# Shaping a minibinder for a bacterial SnoaL-like protein

The target is a bacterial SnoaL-like domain-containing protein. Its binding site is a largely hydrophobic hollow between helices and strands, edged by loops bearing polar and acidic residues.

Target sequence: MTAWPTPTTTTTTTTTTTGYHEELTDMSKTADKTAEKEIREHFEEWFRDAAAKDLDAVMTKIADDAVSYEHDAPLVYTGARAIRESCRQGFEVMAGELRWDIPDLRVMVRDDLAVSWGLNRMRAQEPGGEPVELWSRGTRVFQRIDGAWKMIHQHVSYPVDSETGRAATGLRPDR

Starting minibinder, 63 residues: MLHYSFFAQLAKRLAINRFKGSKDPEARRLLRDLINADSEEFMSALRKLRSFFRERGESFFFF

Here is the predicted structure of the unmutated complex.
């Protein structure tokens, strides 16, 4: 803080006021970059947890009251219990090697709210067999709850083929 | 995303790869049943396909 007595107070005040606004803006942008890194690290952990088929670990990243719109019926999954059961059934289907990632992941953070989007890639393989690969698109919303980021919503989908009305499950980002 | 229906699509693709070119009529029928299964029928269809592998002494990569 500058001392009271300067006759150039108007110029100093204007410069000081501008400087304080820039400092506050810079601190906010630094916090958002830190939170973006936290969200990206949550995804990396999630991908590892999914590959391990560790249901408990996967669910630690999901809020108790999260809402999920999935690729297929039903129209909505409400709450962590419903999401957990769907995930448990999914792991029951896939015994072989499983790898999930989002190569084009984008993350935007504002305070205690974050949004992510990108193309989900799921690869699976039987031992000694040829791998398969499936793409979809996803948008997820996270909220910082008690110091931890939790997913509160996701919307994942395939495009709909407008001529057939069916999910277009064979699409790839570069083809 | 780690959802039943997404994994079901992956399983169908693995099954198609496994039975590509098979002339065994039962394998073709079981594959067709799996591909056409709705969400209520899928696990039943998958278990029948798993039993087909088991009866032939192959490794089980599905439940």
């Amino acid at each position: 803080m500058t001392a009271w007595p300067t006759p150039t107070t108007t110029t100093t005040t204007t410069t000081t006021t501008t400087g304080y606004h820039e400092e506050l803006t810079d601190m906010s942008k630094t916090a958002d970059k830190t939170a973006e890194k936290e969200i990206r690290e949550h995804f990396e952990e999630w991908f590892r947890d999914a590959a391990a088929k560790d249901l408990d670990a996967v669910m630690t990243k999901i809020a108790d009251d999260a809402v999920s719109y999935e690729h297929d019926a039903p129209l909505v999954y409400t709450g962590a219990r419903a999401i957990r059961e769907s995930c448990r059934q999914g792991f029951e289907v896939m015994a072989g090697e499983l790898r999930w990632d989002i190569p084009d992941l984008r993350v935007m953070v504002r305070d205690d709210l974050a949004v992510s989007w990108g193309l989900n890639r799921m690869r699976a393989q039987e031992p000694g067999g040829e791998p398969v690969e499936l793409w979809s698109r996803g948008t997820r919303v996270f909220q910082r709850i008690d110091g931890a980021w939790k997913m509160i919503h996701q919307h994942v989908s395939y495009p709909v083929d407008s001529e057939t009305g069916r999910a277009a499950t064979g699409l790839r980002p570069d083809r | 995303m780690l959802h039943y229906s997404f994994f079901a699509q992956l399983a169908k693709r693995l099954a198609i790869n496994r039975f590509k070119g098979s002339k065994d009529p039962e394998a073709r029928r079981l594959l067709r049943d799996l591909i056409n299964a709705d969400s209520e029928e899928f696990m039943s269809a998958l278990r029948k396909l798993r039993s087909f592998f088991r009866e032939r002494g192959e490794s089980f990569f599905f439940f």

At the outset, the binder's N-terminal loop and helix 1 lie against target residues including F91, W100 and M122. Helix 3 meets the target's E92 and V93, and the C-terminal tail reaches its G96 and E126.

Each step makes swaps in the working design, the best binder so far. All structures and outcomes here come from computation, and none has been checked in an experiment.

## 1. Y4L/F7Y/L10I/R13K

Q: What does Y4L/F7Y/L10I/R13K do in helix 1?

A: It is predicted to strengthen binding, and all four swaps enter the working design. I10 keeps leucine's contacts with target M122 and L134 and adds L98, V132 and E133. K13 retains the hydrogen bond to the target's T169 backbone, though not to E133. Y7 gives up target M94, and L4 keeps only target Q89. Broader hydrophobic packing at position 10 may help, but no swap is isolated.

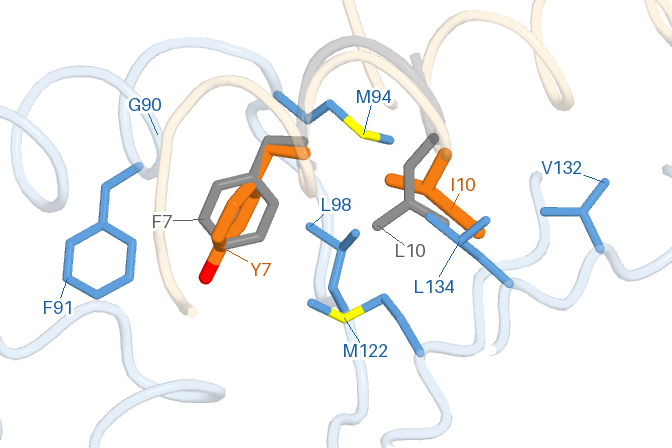
F7Y and L10I, with old side chains gray, new ones orange, and target residues including F91, L98 and M122 blue. The close-ups each come from a single predicted structure, whose polar contacts are dashed; some don't hold up in repeat predictions, and the text doesn't count them.

## 2. M1I/F63Y

Q: How does M1I/F63Y, at the two chain ends, fare?

A: Predicted affinity is essentially unchanged, so the working design stays. Like methionine, I1 rests against target W100, N120 and V156 and hydrogen-bonds through its backbone to E70. Position 63 only grazes the target with either ring.

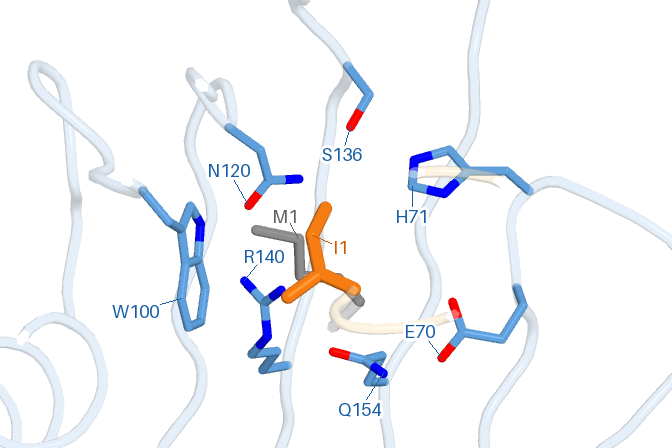
M1I near target E70, W100 and N120.

## 3. H3N/S5T/N17W/F62W

Q: What follows from H3N/S5T/N17W/F62W, spanning helix 1 and both terminal loops?

A: The variant is predicted to bind more weakly. N3 hydrogen-bonds to target E70 and S86 but loses histidine's hold on Y77, while T5 stays against target D72. W17 forfeits a hydrogen bond to the target's E130 backbone. W62 keeps only target G96 from phenylalanine's broad patch, suggesting that the larger ring fits poorly.

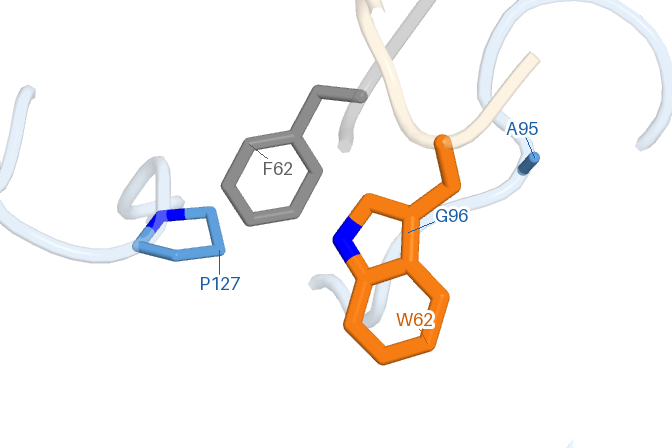
F62W near target A95, G96 and P127, with the old binder laid onto the new pose.

## 4. H3F/L4K/A11L/R18V

Q: Does H3F/L4K/A11L/R18V, in the first loop and helix, change the picture?

A: It is predicted to be tolerated, with no real gain, and is not kept. F3 trades histidine's hydrogen bonds for contact with target C87, and V18 loses the salt bridge to target E126. Possibly in compensation, K4 hydrogen-bonds to target Q89 and the larger L11 reaches target V93.

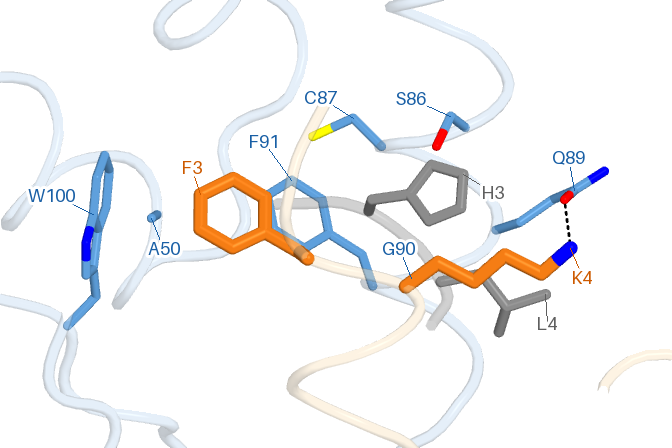
H3F and L4K beside target S86, C87 and Q89.

## 5. M1Q/Y7F/L14S/F62I

Q: What about M1Q/Y7F/L14S/F62I, in helix 1 and the terminal loops?

A: Predicted affinity is far lower, and the binder cannot be placed reliably. Previously, M1 met target W100 and V156, while L14 met target M94, A124 and V132. Making both polar plausibly undermines hydrophobic packing, and I62 also removes a ring from the tail. Y7F merely restores the starting residue.

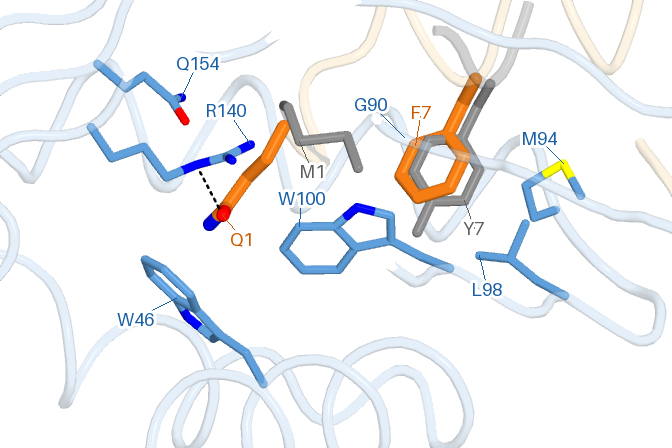
M1Q and Y7F with target W46, M94, L98 and W100.

## 6. L46M/F62Y

Q: How do helix 3 and the tail respond to L46M/F62Y?

A: Predicted binding holds level, and the working design stands. Y62 keeps phenylalanine's contacts and adds hydrogen bonds to the target backbone at E97 and Q125. M46, however, only brushes target V93, where leucine sat snugly. The effects may cancel, or both may be small.

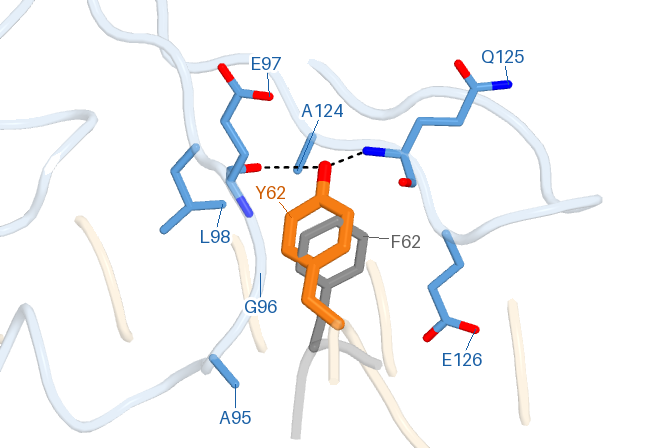
F62Y among target G96, E97, Q125 and E126.

## 7. I10F/S39F

Q: What happens when I10F/S39F adds rings to helix 1 and a loop?

A: The pair is predicted to weaken binding. F10 extends to target R123 and A124, and F39 finds target A73 and P74. Meanwhile, binder Q9, L14 and N17 lose their respective links to target L134, A124 and E130. The added bulk may nudge helix 1 out of its seat.

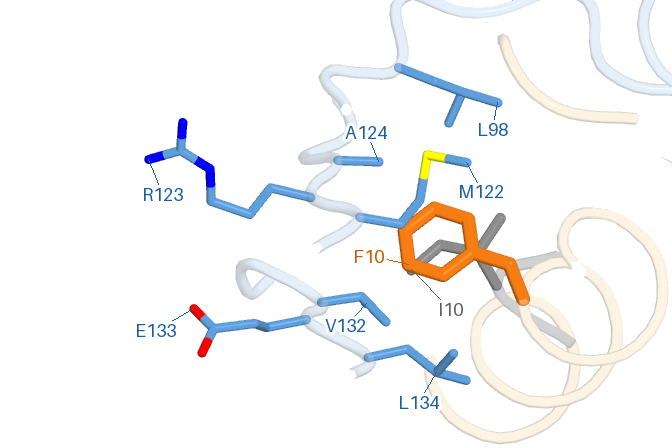
I10F against target L98, M122, A124 and V132.

## 8. L2P/H3K

Q: What does L2P/H3K do in the N-terminal loop?

A: It is predicted to be severely damaging, leaving no dependable bound structure. L2 had nestled among hydrophobic target residues including V58, F91 and W100, and H3 had hydrogen-bonded to target Y77 and S86. Proline restricts the backbone and lysine adds charge, but their shares of the loss are unknown.

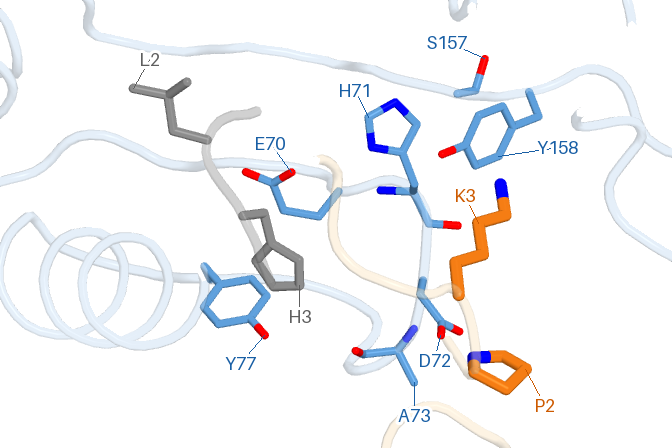
L2P and H3K near target E70, H71 and Y77, with the variant laid onto the earlier design's pose.

## 9. H3L/L46H

Q: What does H3L/L46H do in the N-terminal loop and helix 3?

A: The variant is predicted to bind much more tightly and becomes the working design. L3 gives up histidine's hydrogen bonds but stays against target E70, Y77 and S86 and adds I83. H46 keeps contact with target V93 and gains a hydrogen bond to its backbone.

Binder M1 also shifts, leaving target W100 and N120 for the hydrophobic W46, V58 and I62. Better burial of the N-terminus and the new hydrogen bond could both contribute.

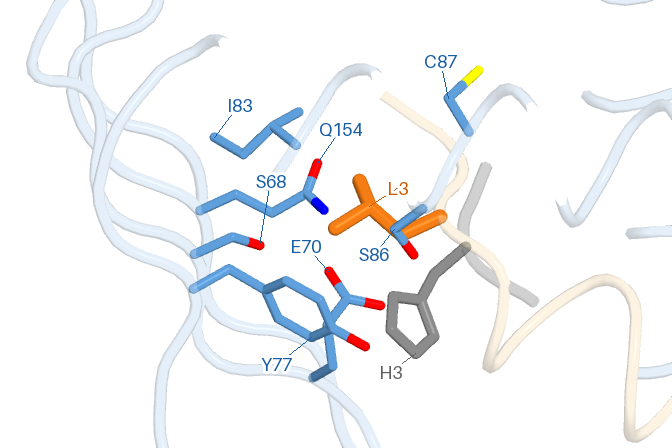
H3L beside target E70, Y77, I83 and S86.

## 10. L3G/L4F/F6G/N17Q

Q: How does L3G/L4F/F6G/N17Q, in the first loop and helix, compare?

A: Predicted affinity is much lower. F4 and Q17 preserve hydrogen bonds to target S86 and E130, respectively. The glycines are likelier causes: they remove L3's packing against target Y77 and I83 and F6's against target N120 and V156, and may loosen the backbone.

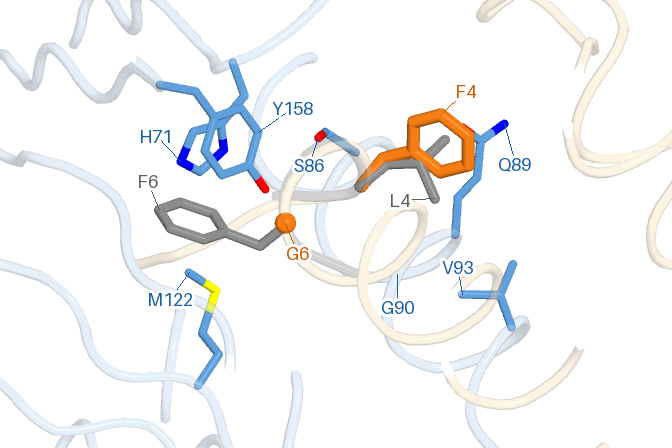
L4F and F6G near target H71, S86, Q89 and M122.

## 11. L3G/F61R

Q: What comes of L3G/F61R, one swap in each terminal loop?

A: It is predicted to weaken binding. G3 again makes scant contact. F61 had lain across target M94, E97 and Q125, with backbone hydrogen bonds to A95, G96 and E126. R61 makes no lasting contact despite the acidic residues there. Either loss could explain the result.

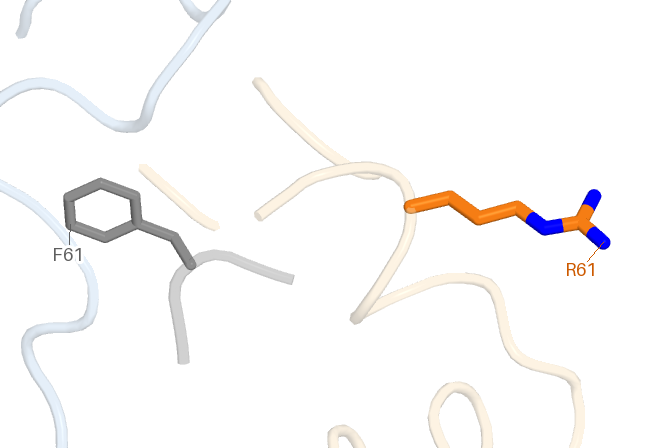
F61R, with the old binder laid onto the new pose and no target residue close enough to draw.

## 12. L2F/L3Y/F6V/F62L

Q: What if L2F/L3Y/F6V/F62L adds rings at the N-terminus and removes them from helix 1 and the tail?

A: Predicted affinity is lower. F2 adds target L98, and Y3 hydrogen-bonds to target S68 and Q154 but leaves Y77. The smaller V6 loses target N120 and V156, while L62 slips off target M94. The new contacts apparently fail to repay the lost packing.

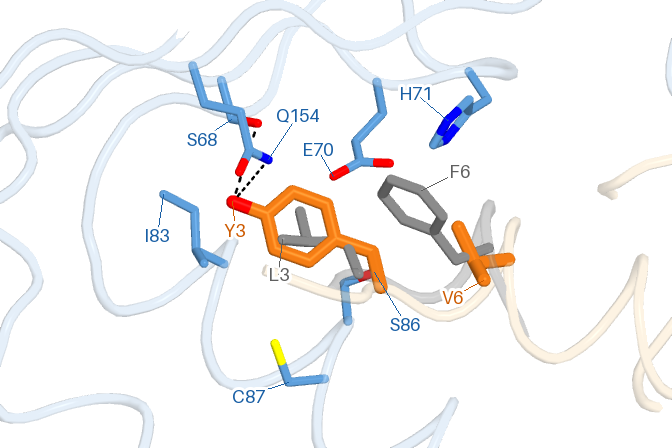
L3Y and F6V near target S68, H71, I83 and Q154.

## 13. L2P/L4K/H46L/F63L

Q: Where does L2P/L4K/H46L/F63L, spread along the chain, lead?

A: This variant is predicted to bind more weakly. P2 still touches target W100 and M122, K4 hydrogen-bonds to target Q89, and position 63 had little contact to lose. L46 cannot make histidine's hydrogen bond to target V93, and binder L3 loses target Y77. Both losses may matter.

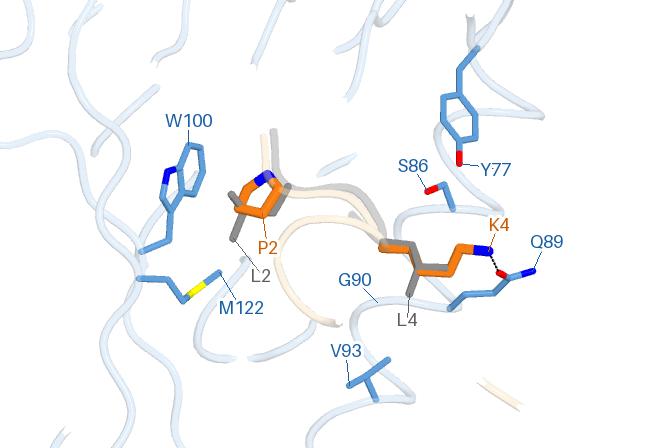
L2P and L4K with target Q89, W100 and M122.

## 14. R18Y/F42L

Q: What is the effect of R18Y/F42L in helices 1 and 3?

A: It is predicted to be highly damaging. Y18 loses the salt bridge to target E126, and L42 loses phenylalanine's contact with target V93. Step 4 shed that bridge without a net cost, which casts suspicion on F42L or the tyrosine itself, although the surrounding sequence differs.

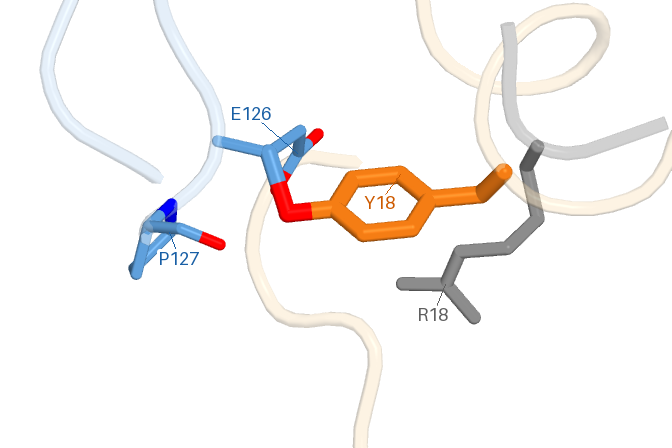
R18Y beside target E126 and P127.

## 15. L3P/A11I/L14V/F60L

Q: How does L3P/A11I/L14V/F60L, in helix 1 and the terminal loops, turn out?

A: It is predicted to weaken binding sharply. P3 loses target Y77 and I83, while the shorter V14 leaves target M94 and only skims V132. I11 sits more firmly on target V93 and M94, and position 60 is marginal either way. Reduced hydrophobic reach at 3 and 14 is a plausible cause.

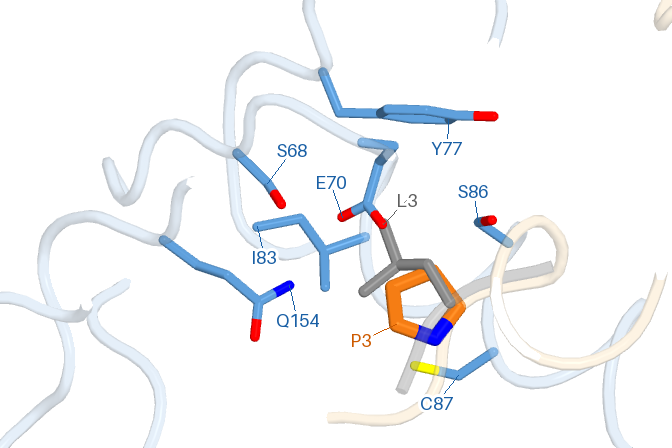
L3P near target E70, Y77, I83 and C87.

## 16. L2V/S5A/K13Q/L14K

Q: What does L2V/S5A/K13Q/L14K bring to the first loop and helix?

A: Predicted affinity is far lower. V2 keeps leucine's partners, but A5 loses hydrogen bonds to target E70 and H71, and Q13 loses the one to target T169. K14 leaves target M94 and V132 to pair with E126, whose bridge to binder R18 disappears. The new charge pair seems a poor trade for these losses.

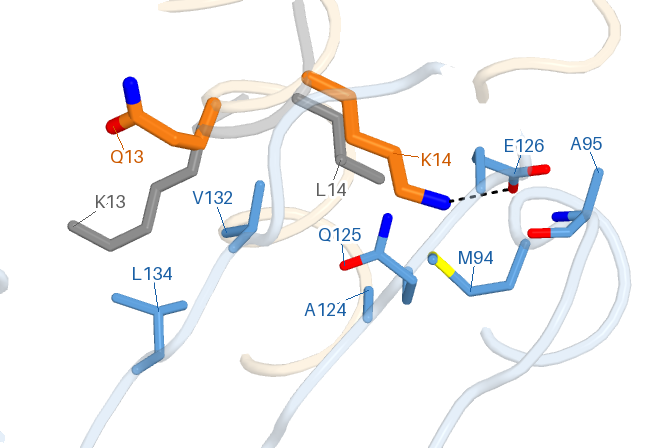
K13Q and L14K near target M94, E126, V132 and L134.

## What this target wants

The best design comes from step 9 and carries H3L/Y4L/F7Y/L10I/R13K/L46H. It is predicted to bind much more tightly than the start, with a confidently modelled interface.

Final sequence: MLLLSFYAQIAKKLAINRFKGSKDPEARRLLRDLINADSEEFMSAHRKLRSFFRERGESFFFF

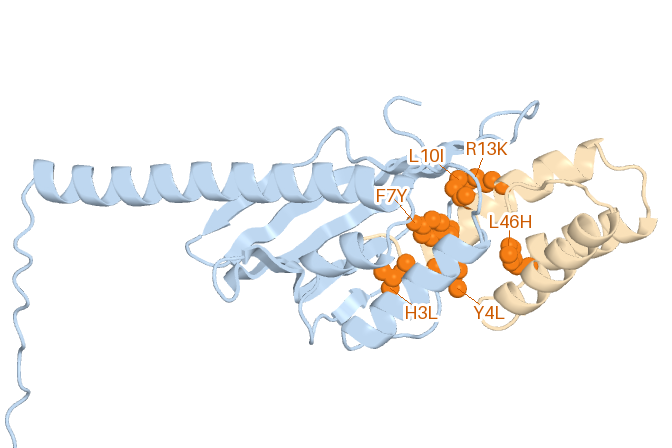
The final complex, with the target pale blue, the binder pale orange and side chains that differ from the start as orange spheres.

Because swaps always come in groups, single-position preferences are inferences. The predictions favor a hydrophobic binder N-terminus: M1 among target W46, V58 and I62, L2 on target W100 and M122, and L3 against target Y77 and I83. Along helix 1, they favor aromatic rings at 6 and 7, isoleucine at 10 and leucine at 14, covering the target's M94, L98, M122 and V132. Polar binder residues S5, K13 and N17 supply hydrogen bonds alongside.

In helix 3, the favored arrangement holds target V93 with a ring at 42 and a hydrogen-bonding histidine at 46. In the tail, it has phenylalanine at 61 and phenylalanine or tyrosine at 62.

The predictions argue against proline at binder positions 2 or 3, glycine at 3, small residues at 6, extra bulk at 10, short or polar residues at 14, and removing the rings at 42, 61 or 62. Overall, they favor well-fitted hydrophobic side chains, with hydrogen bonds added where that packing stays intact.